The target was a DUF7770 domain-containing protein from Dichomitus squalens, possibly a single domain of it: MPVLFVRILVNMILGGRASGETSTQSVPMAHFRILLVLDDSSNSPLSIGLNSVGLVTTTGLTRMHVISRNWTHSAGTTRVLAEQDVHFIPGHALPTVDTVLNLLVGNKRHHYMLHASGSGCRYWTKVVLQDLIRAGYMAPGSDSIVATIKDEIAKANPQILMLADAEGTFF

The starting binder was an antibody Fv: VH: EVQLVQSGAEVKKPGASVKVSCKASGYTFTSDFIYWVRQAPGQGLEWIGEIYPGTGNTNFNEKFKSRATLTVDTSTSTAYLELSSLRSEDTAVYYCARAAPLAYWGQGTLVTVSS VL: DIQMTQSPSSLSASVGDRVTITCKASQNIHKFVAWFQQKPGKAPKGLIRSANTLESGVPSRFSGSGSGTDFTLTISSLQPEDFATYYCQQTFRYPTTFGQGTKVEIK

Here is the predicted structure of the unmutated complex.
């Protein structure tokens, strides 16, 4: 099934403790994830969600969730902080879901540990876009959108704990 | 400024192979797919496949996959199509083109297959 | 494979006529269609991408429309230099495929 475009979806989540605090209070944070949009029509919306989900806090181990969705915009109880679309190079045939997933698994993007700071979902998102750029489906520089989204969210939402950029580890 | 310059015409016998070159200039060779398309005399256009020079990754029309090989030499910014086990119905003009934008096509290479 | 069927196969028209060429896809391809012009002995030239976006340097008398399965290339006022064969191409799925072509002849 061809992927029409990629949507970067950023949700507010409650997680972790604020830096320098000894309390266990939940803090609003931004979590980046990817939708492979298969159909964006109002009648038959369809996407595949790609999400690097924290599994073990002491090591930063994550799991890549791959979930079929009957929507292309986040709905329900999770607050959306940003949505941005990244388009493939025009005049080229579209990658399929299988092509994208095989690329990511082959590059071990499902084997990822967050940085010791707890940061790393922005880096994971950027690396997924870089894989698509390197495979020729997206224009060079398309991955810069991640930093742009981060800066816009931080400016508009001072209550969100925006951890410093940090690179996790693919294993 | 962008140019795709192809090798000269070829005459081949059935069962032989042909290798067509496509030298690119005026852009970053490794940052865009190269298409290969053919056109039999008096006929329409048929996509053979594509290669991404940055990685060597290919996509093929299944019709050609068993006989076609796409390669690149990044040091000379040159793409190659090799088609084996030639038959008379392979007589065509073979084009290379950039996948995006599709405004840039090579001049074409006539390959004639005759006994 | 997605078949692209063009209509008509050929047509004759006078300078100044409005010319319409259609292309029908065998399945929904959204907006992922390109149009090309090819003159005898020359490589194809891209006219339109993404169904309706004019390539740089293409005269404004050319336009494209459609989505889903039915697509149209229109020449609003045919000029002598528009004598050519026109092709549509779907860029939705591998293998990318072309219509069989429409030959436009000047009366």
């Amino acid at each position: 099934m061809p992927v029409l475009f990629v949507r970067i979806l950023v949700n507010m989540i409650l997680g972790g403790r604020a830096s320098g605090e000894t309390s266990t209070q939940s803090v609003p944070m931004a979590h980046f994830r990817i939708l492979l949009v298969l159909d964006d029509s109002s009648n038959s919306p369809l996407s595949i969600g790609l999400n690097s989900v924290g599994l073990v806090t002491t090591t930063g181990l994550t799991r890549m969730h791959v979930i079929s969705r009957n929507w292309t915009h986040s709905a329900g109880t999770t607050r959306v902080l940003a949505e941005q679309d990244v388009h493939f190079i025009p005049g080229h045939a579209l990658p399929t879901v299988d092509t994208v997933l095989n690329l990511l698994v082959g590059n071990k993007r499902h084997h990822y540990m967050l940085h010791a700071s707890g940061s790393g979902c922005r880096y994971w998102t950027k690396v997924v876009l870089q894989d698509l750029i390197r495979a020729g489906y997206m224009a060079p520089g398309s991955d810069s959108i991640v930093a742009t989204i981060k800066d816009e969210i931080a400016k508009a939402n001072p209550q969100i704990l925006m951890l410093a950029d940090a690179e996790g580890t693919f294993f | 400024e962008v140019q795709l310059v192809q090798s000269g015409a070829e005459v081949k016998k059935p069962g032989a192979s042909v290798k067509v070159s496509c030298k690119a200039s005026g852009y970053t060779f490794t940052s865009d797919f190269i298409y290969w398309v053919r056109q039999a005399p008096g006929q329409g256009l048929e996509w053979i496949g594509e290669i991404y020079p940055g990685t060597g990754n290919t996509n093929f029309n299944e019709k050609f996959k068993s006989r076609a090989t796409l390669t690149v030499d990044t040091s000379t910014s040159t793409a190659y199509l090799e088609l084996s086990s030639l038959r008379s119905e392979d007589t065509a003009v073979y084009y290379c083109a950039r996948a995006a934008p599709l405004a840039y096509w090579g001049q074409g290479t006539l390959v004639t297959v005759s006994s | 494979d997605i078949q692209m069927t063009q209509s008509p196969s050929s047509l004759s028209a006078s300078v100044g006529d409005r010319v319409t060429i259609t292309c029908k896809a065998s399945q929904n391809i959204h907006k992922f269609v390109a149009w090309f012009q090819q003159k005898p002995g020359k490589a194809p030239k891209g006219l339109i991408r993404s169904a309706n976006t004019l390539e740089s340097g293409v005269p404004s008398r050319f336009s494209g429309s459609g989505s889903g399965t039915d697509f149209t290339l229109t020449i609003s006022s045919l000029q002598p230099e528009d004598f050519a064969t026109y092709y549509c191409q779907q860029t939705f799925r591998y293998p990318t495929t072309f219509g069989q072509g429409t030959k436009v002849e000047i009366k």

The site centred on the target loop from Ile89 to Leu94, flanked by Pro2 and Leu4 on one side and by Arg134 to Tyr137, where a helix ends, on the other. Binder residues are marked HC (heavy chain) or LC (light chain) and numbered sequentially along each chain; unmarked residues belong to the target. All structures and binding changes here are computational predictions, not observations.

The first step was HC Phe33→Trp, in CDR-H1, where the phenyl ring lay against His92 and Gly136. This was expected to enhance affinity and became the working design. The indole reached Tyr137 and hydrogen-bonded to His92 and the Gly136 backbone. A larger ring with an NH donor probably suited this partly polar surface, outweighing the loss of contact between HC Tyr52 and Arg134.

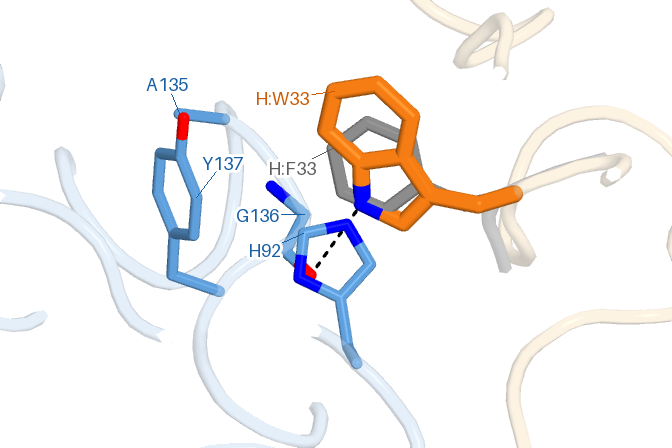
HC Phe33→Trp beside His92, Gly136 and Tyr137, with the old side chain gray, the new one orange and target residues blue. Only one of the repeated predictions is pictured each time, with dashes for its possible hydrogen bonds; the text goes by what most predictions agree on, which may be fewer bonds.

Next came LC Phe32→His/Thr91→Asn/Tyr94→Pro, replacing residues that touched Leu4 and Leu94, Gly91, and Ala93, respectively. The trio was expected to reduce affinity and was dropped. The histidine missed Leu4, and hydrogen bonds from HC Trp33 to His92 and HC Tyr35 to Gly91 disappeared. The loop may have sat differently despite some new contacts, but no single substitution could be blamed.

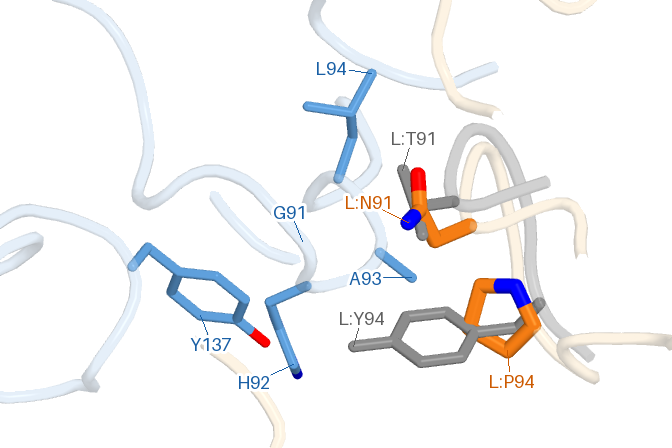
LC Thr91→Asn/Tyr94→Pro near Gly91, His92 and Ala93.

LC Arg49→Val altered a framework residue resting against Pro90. The expected effect was a large reduction in affinity, and the complex could no longer be modelled reliably. Valine was presumably too short to reach the proline, though that contact alone hardly explained so large a loss.

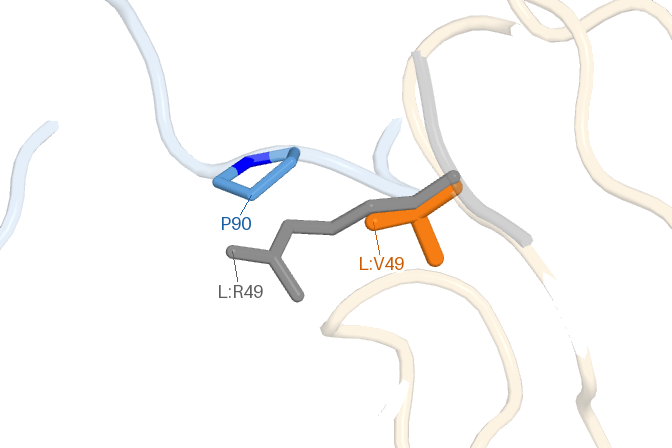
LC Arg49→Val near Pro90, overlaid on the working design's pose.

In HC Tyr35→Phe/Ala100→Leu with LC Phe92→Arg, the old residues had bonded to the Gly91 backbone, touched Ile89, and covered Pro2, Leu4 and Leu94, respectively. This was expected to reduce affinity sharply, and the binding geometry was uncertain. A missing hydroxyl, extra bulk or a charge on a hydrophobic patch could each have contributed.

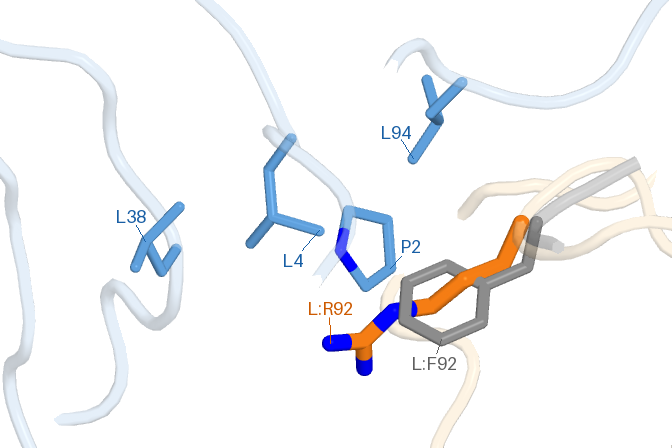
LC Phe92→Arg beside Pro2, Leu4 and Leu94.

The following step, LC Phe32→Arg/Thr91→Asn, revisited the CDR-L1 ring against Leu4 and Leu94 and the CDR-L3 threonine against Gly91. The pair was expected to enhance affinity and was carried forward. Arginine gave up Leu4 but kept Leu94 and hydrogen-bonded to the backbone of Ile89 and His92, while asparagine stayed against Gly91. Guanidinium groups suit exposed carbonyls, which made arginine the likelier contributor, although it was not tested alone.

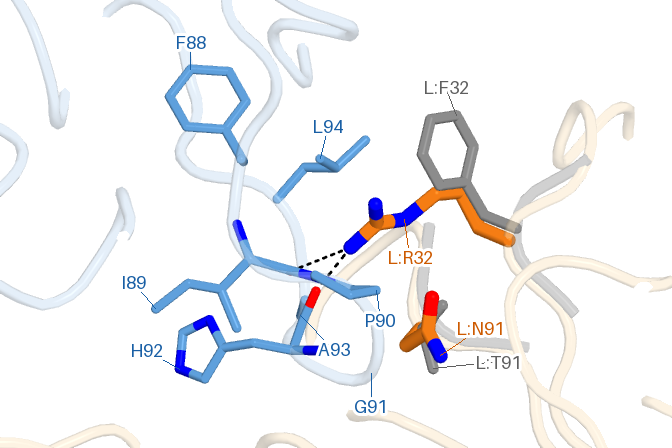
LC Phe32→Arg/Thr91→Asn along the Ile89 to Leu94 loop.

HC Leu102→Ile with LC Phe92→Ile/Arg93→Lys changed a residue grazing Gly91, the ring over the hydrophobic patch, and a neighbour of Pro2. Affinity was expected to stay about the same, so the working design stood. LC Ile92 lost Leu4 but held Pro2 and Leu94, and the other replacements kept their contacts. New backbone bonds to Leu94 and Gly91 may have offset losses that included the HC Tyr35 hydrogen bond.

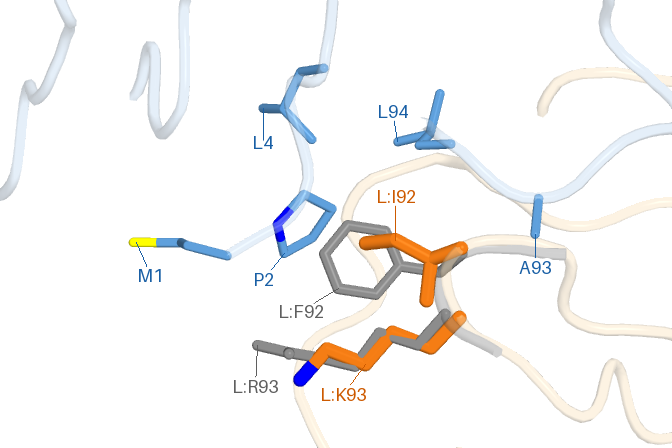
LC Phe92→Ile/Arg93→Lys near Pro2, Leu4 and Leu94.

Then came HC Tyr52→Val/Asn59→Met with LC Phe92→Tyr. HC Tyr52 had lain over Ala135 and Gly136, HC Asn59 had no lasting contact, and LC Phe92 covered its patch. The combination was expected to reduce affinity greatly. LC Tyr92 preserved the patch contacts, but valine only brushed Ala135 and HC Glu50 lost its hold on His92, suggesting that the trouble lay in CDR-H2.

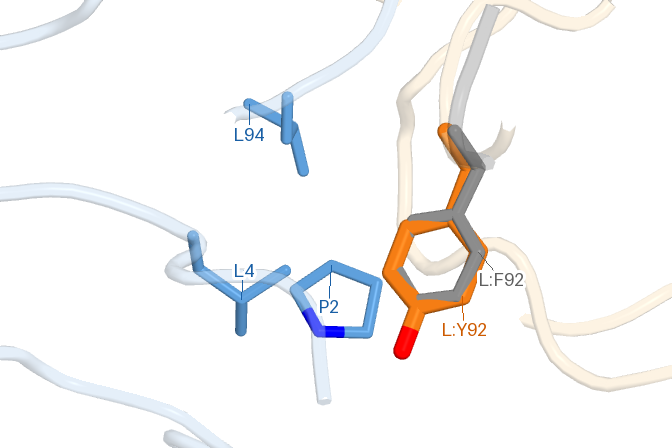
LC Phe92→Tyr against Pro2, Leu4 and Leu94.

HC Trp33→Ala with LC Arg32→Thr/Arg93→Met replaced the indole at His92 and Gly136, the arginine bonded to the loop backbone, and the arginine beside Pro2. A steep reduction in affinity was expected, with no dependable model of the complex. Alanine and threonine were probably too short to maintain those hydrogen bonds.

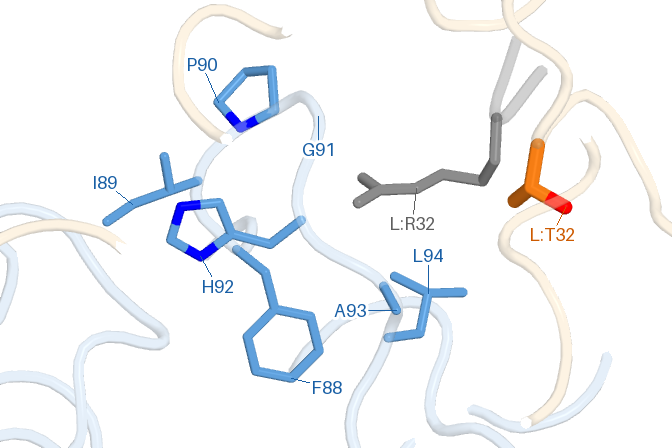
LC Arg32→Thr beside Ile89, His92 and Leu94.

LC Phe92→Leu changed only the ring covering Pro2, Leu4 and Leu94. It was expected to reduce affinity. Leucine kept Pro2 and made a backbone bond to Leu94, but no longer packed with either target leucine. Coverage seemed to matter beyond hydrophobicity, since isoleucine, tolerated earlier alongside other substitutions, had still lain against Leu94.

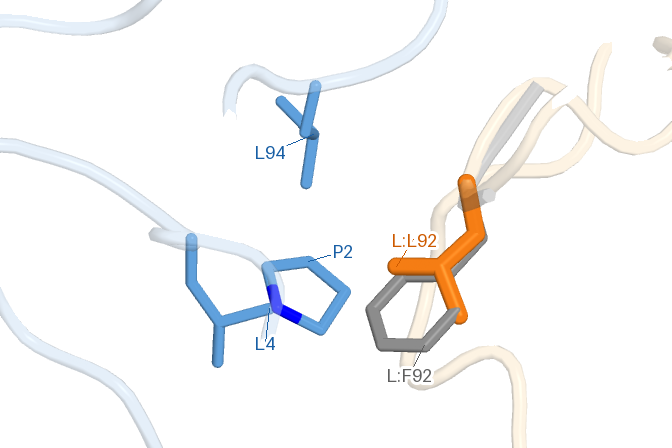
LC Phe92→Leu near Pro2, Leu4 and Leu94.

LC Val33→Leu involved a CDR-L1 residue with no persistent target contact. It was expected to leave affinity essentially unchanged and was not kept. Leucine also stayed clear of the target, and a new contact between LC Asn91 and His92 apparently added little.

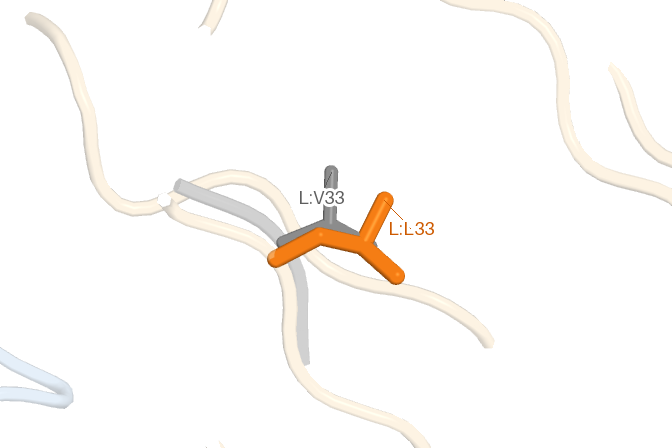
LC Val33→Leu, with no target residue close enough to show.

HC Tyr35→Thr with LC Ser50→Ile exchanged the tyrosine bonded to Gly91 and a CDR-L2 serine skimming Pro90. Little change in affinity was expected, and the working design remained. Threonine lost contact, but isoleucine and HC Ala100 settled against Pro90, and HC Ala99 made a backbone bond to Gly91. The tyrosine's bond thus looked replaceable, given compensation nearby.

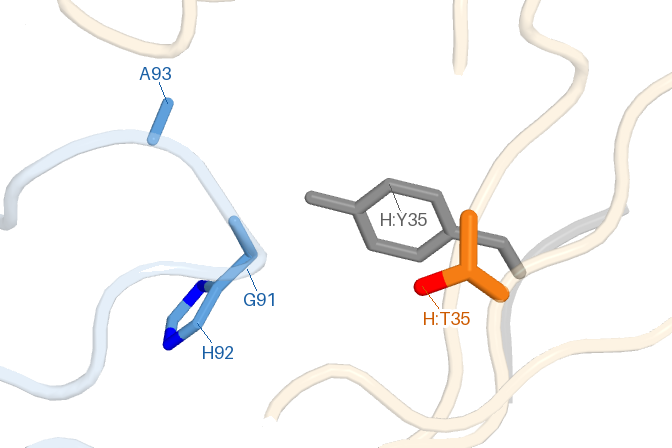
HC Tyr35→Thr near Gly91 and His92.

The next step combined HC Trp33→Thr/Thr55→Gly with LC Arg32→Thr, altering the indole at His92, a residue just reaching Arg134, and the loop-binding arginine. This was expected to reduce affinity severely and gave no trustworthy binding arrangement. Shortening both HC Trp33 and LC Arg32 was again the likely cause, though their shares could not be separated.

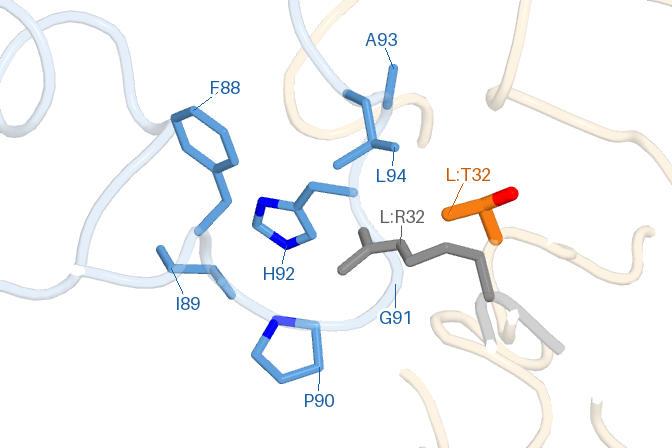
LC Arg32→Thr facing the Ile89 to Leu94 loop.

HC Ser31→Asp with LC Tyr94→Pro changed a serine without a regular partner and the tyrosine against Ala93. Together they were expected to reduce affinity. Aspartate reached Pro140 and proline kept Ala93, but HC Trp33 lost Tyr137 and its His92 bond, and LC Phe92 lost Leu4. That His92 bond vanished in both proline variants, hinting that proline reshaped CDR-L3 and shifted the fit.

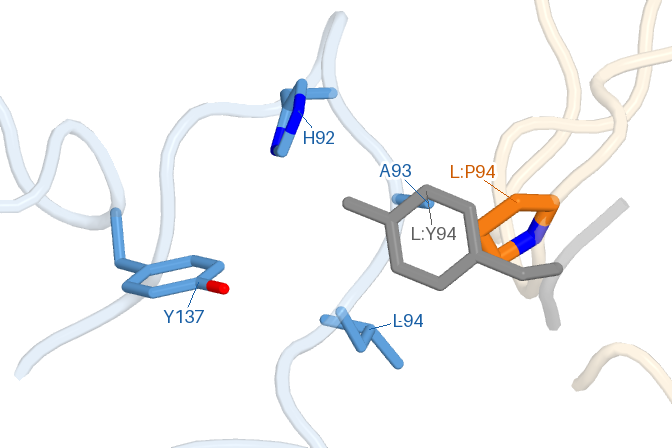
LC Tyr94→Pro near His92, Ala93 and Tyr137.

In HC Asp32→Ser/Ala99→Ile with LC Arg93→Ser, the aspartate had no stable contact, the alanine lightly touched Pro90 to His92, and the arginine lay against Pro2. The set was expected to enhance affinity and became the working design. HC Ser32 stayed off the target, HC Ile99 grazed Gly91, LC Ser93 brushed Pro2 and Ala93, and LC Asn91 gained His92. These modest shifts did not clearly explain the gain.

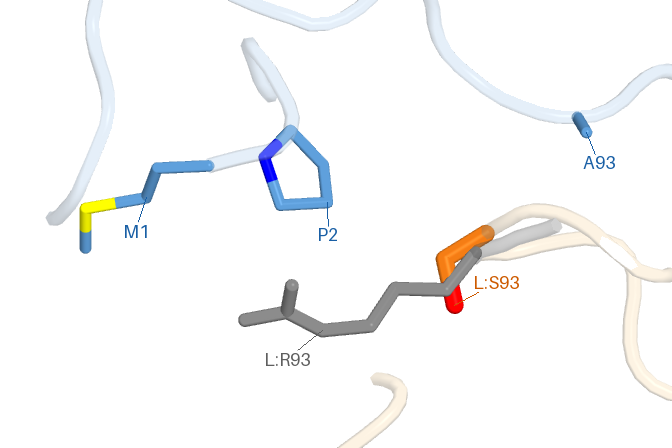
LC Arg93→Ser near Pro2 and Ala93.

HC Tyr52→Lys/Asn59→Leu with LC Asn91→Arg replaced residues lying over Ala135 and Gly136, skirting Tyr137, and touching Gly91 and His92, respectively. The step was expected to reduce affinity substantially. Yet lysine kept the tyrosine's contacts and bonded to the Arg134 backbone, and arginine bonded to the Pro90 backbone, although it lost His92 and HC Trp33 lost Tyr137. The cost of burying new charges may have outweighed the added bonds.

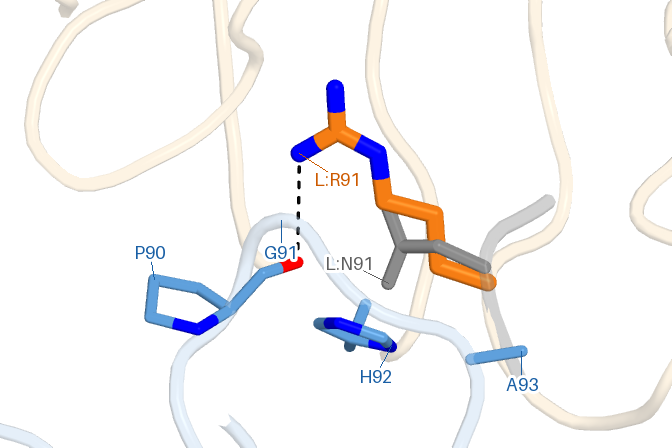
LC Asn91→Arg near Pro90, Gly91 and His92.

LC Phe92→Arg/Ser93→Thr altered the ring on the hydrophobic patch and the serine brushing Pro2 and Ala93. A reduction in affinity was expected. Threonine rested against Pro2, but arginine retained only the backbone bond to Leu94, probably because its charged side chain suited the nonpolar patch poorly.

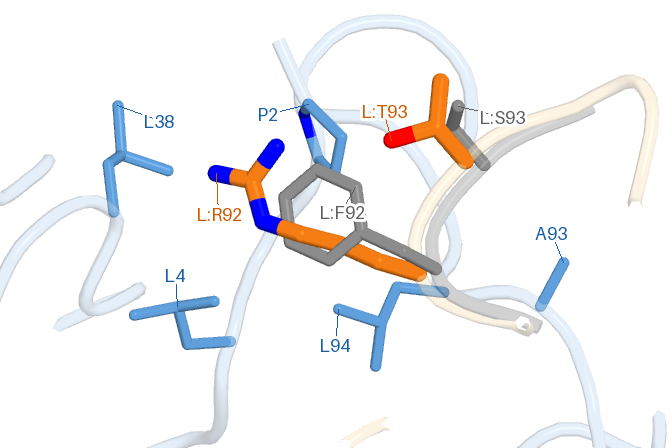
LC Phe92→Arg/Ser93→Thr beside Pro2, Leu4 and Leu94.

The best design carried HC Asp32→Ser/Phe33→Trp/Ala99→Ile and LC Phe32→Arg/Thr91→Asn/Arg93→Ser. It had a confidently modelled interface and was expected to have far higher affinity than the starting antibody.

Its sequence was: VH: EVQLVQSGAEVKKPGASVKVSCKASGYTFTSSWIYWVRQAPGQGLEWIGEIYPGTGNTNFNEKFKSRATLTVDTSTSTAYLELSSLRSEDTAVYYCARIAPLAYWGQGTLVTVSS VL: DIQMTQSPSSLSASVGDRVTITCKASQNIHKRVAWFQQKPGKAPKGLIRSANTLESGVPSRFSGSGSGTDFTLTISSLQPEDFATYYCQQNFSYPTTFGQGTKVEIK

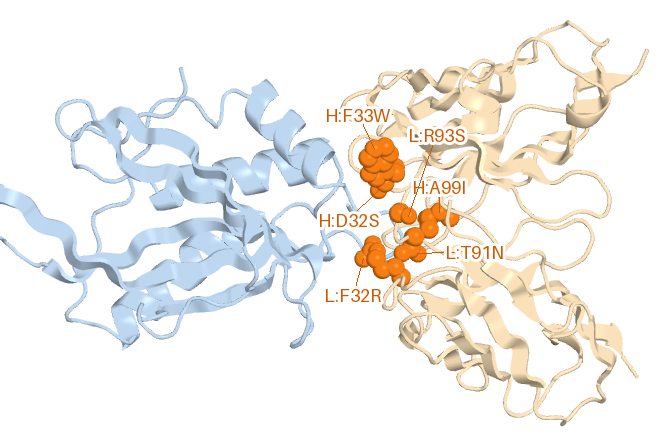
The whole final complex, with the target pale blue, the binder pale orange and side chains differing from the start as orange spheres.

Overall, the predictions favored gripping the Ile89 to Leu94 loop from both chains. His92 was the hub, hydrogen-bonded by HC Trp33, HC Glu50 and LC Tyr94, while LC Arg32 bound the loop backbone and LC Asn91 and HC Tyr35 met Gly91. The flanks favored aromatic rings, with LC Phe92 over Pro2, Leu4 and Leu94 and HC Tyr52 over Ala135 and Gly136, and the framework position near Pro90 favored keeping LC Arg49. The predictions disfavored valine there and leucine at LC 92. On the weaker evidence of combined substitutions, they also argued against shortening HC Trp33 and LC Arg32, replacing HC Tyr52, placing arginine at LC 91 or 92, and putting proline at LC 94.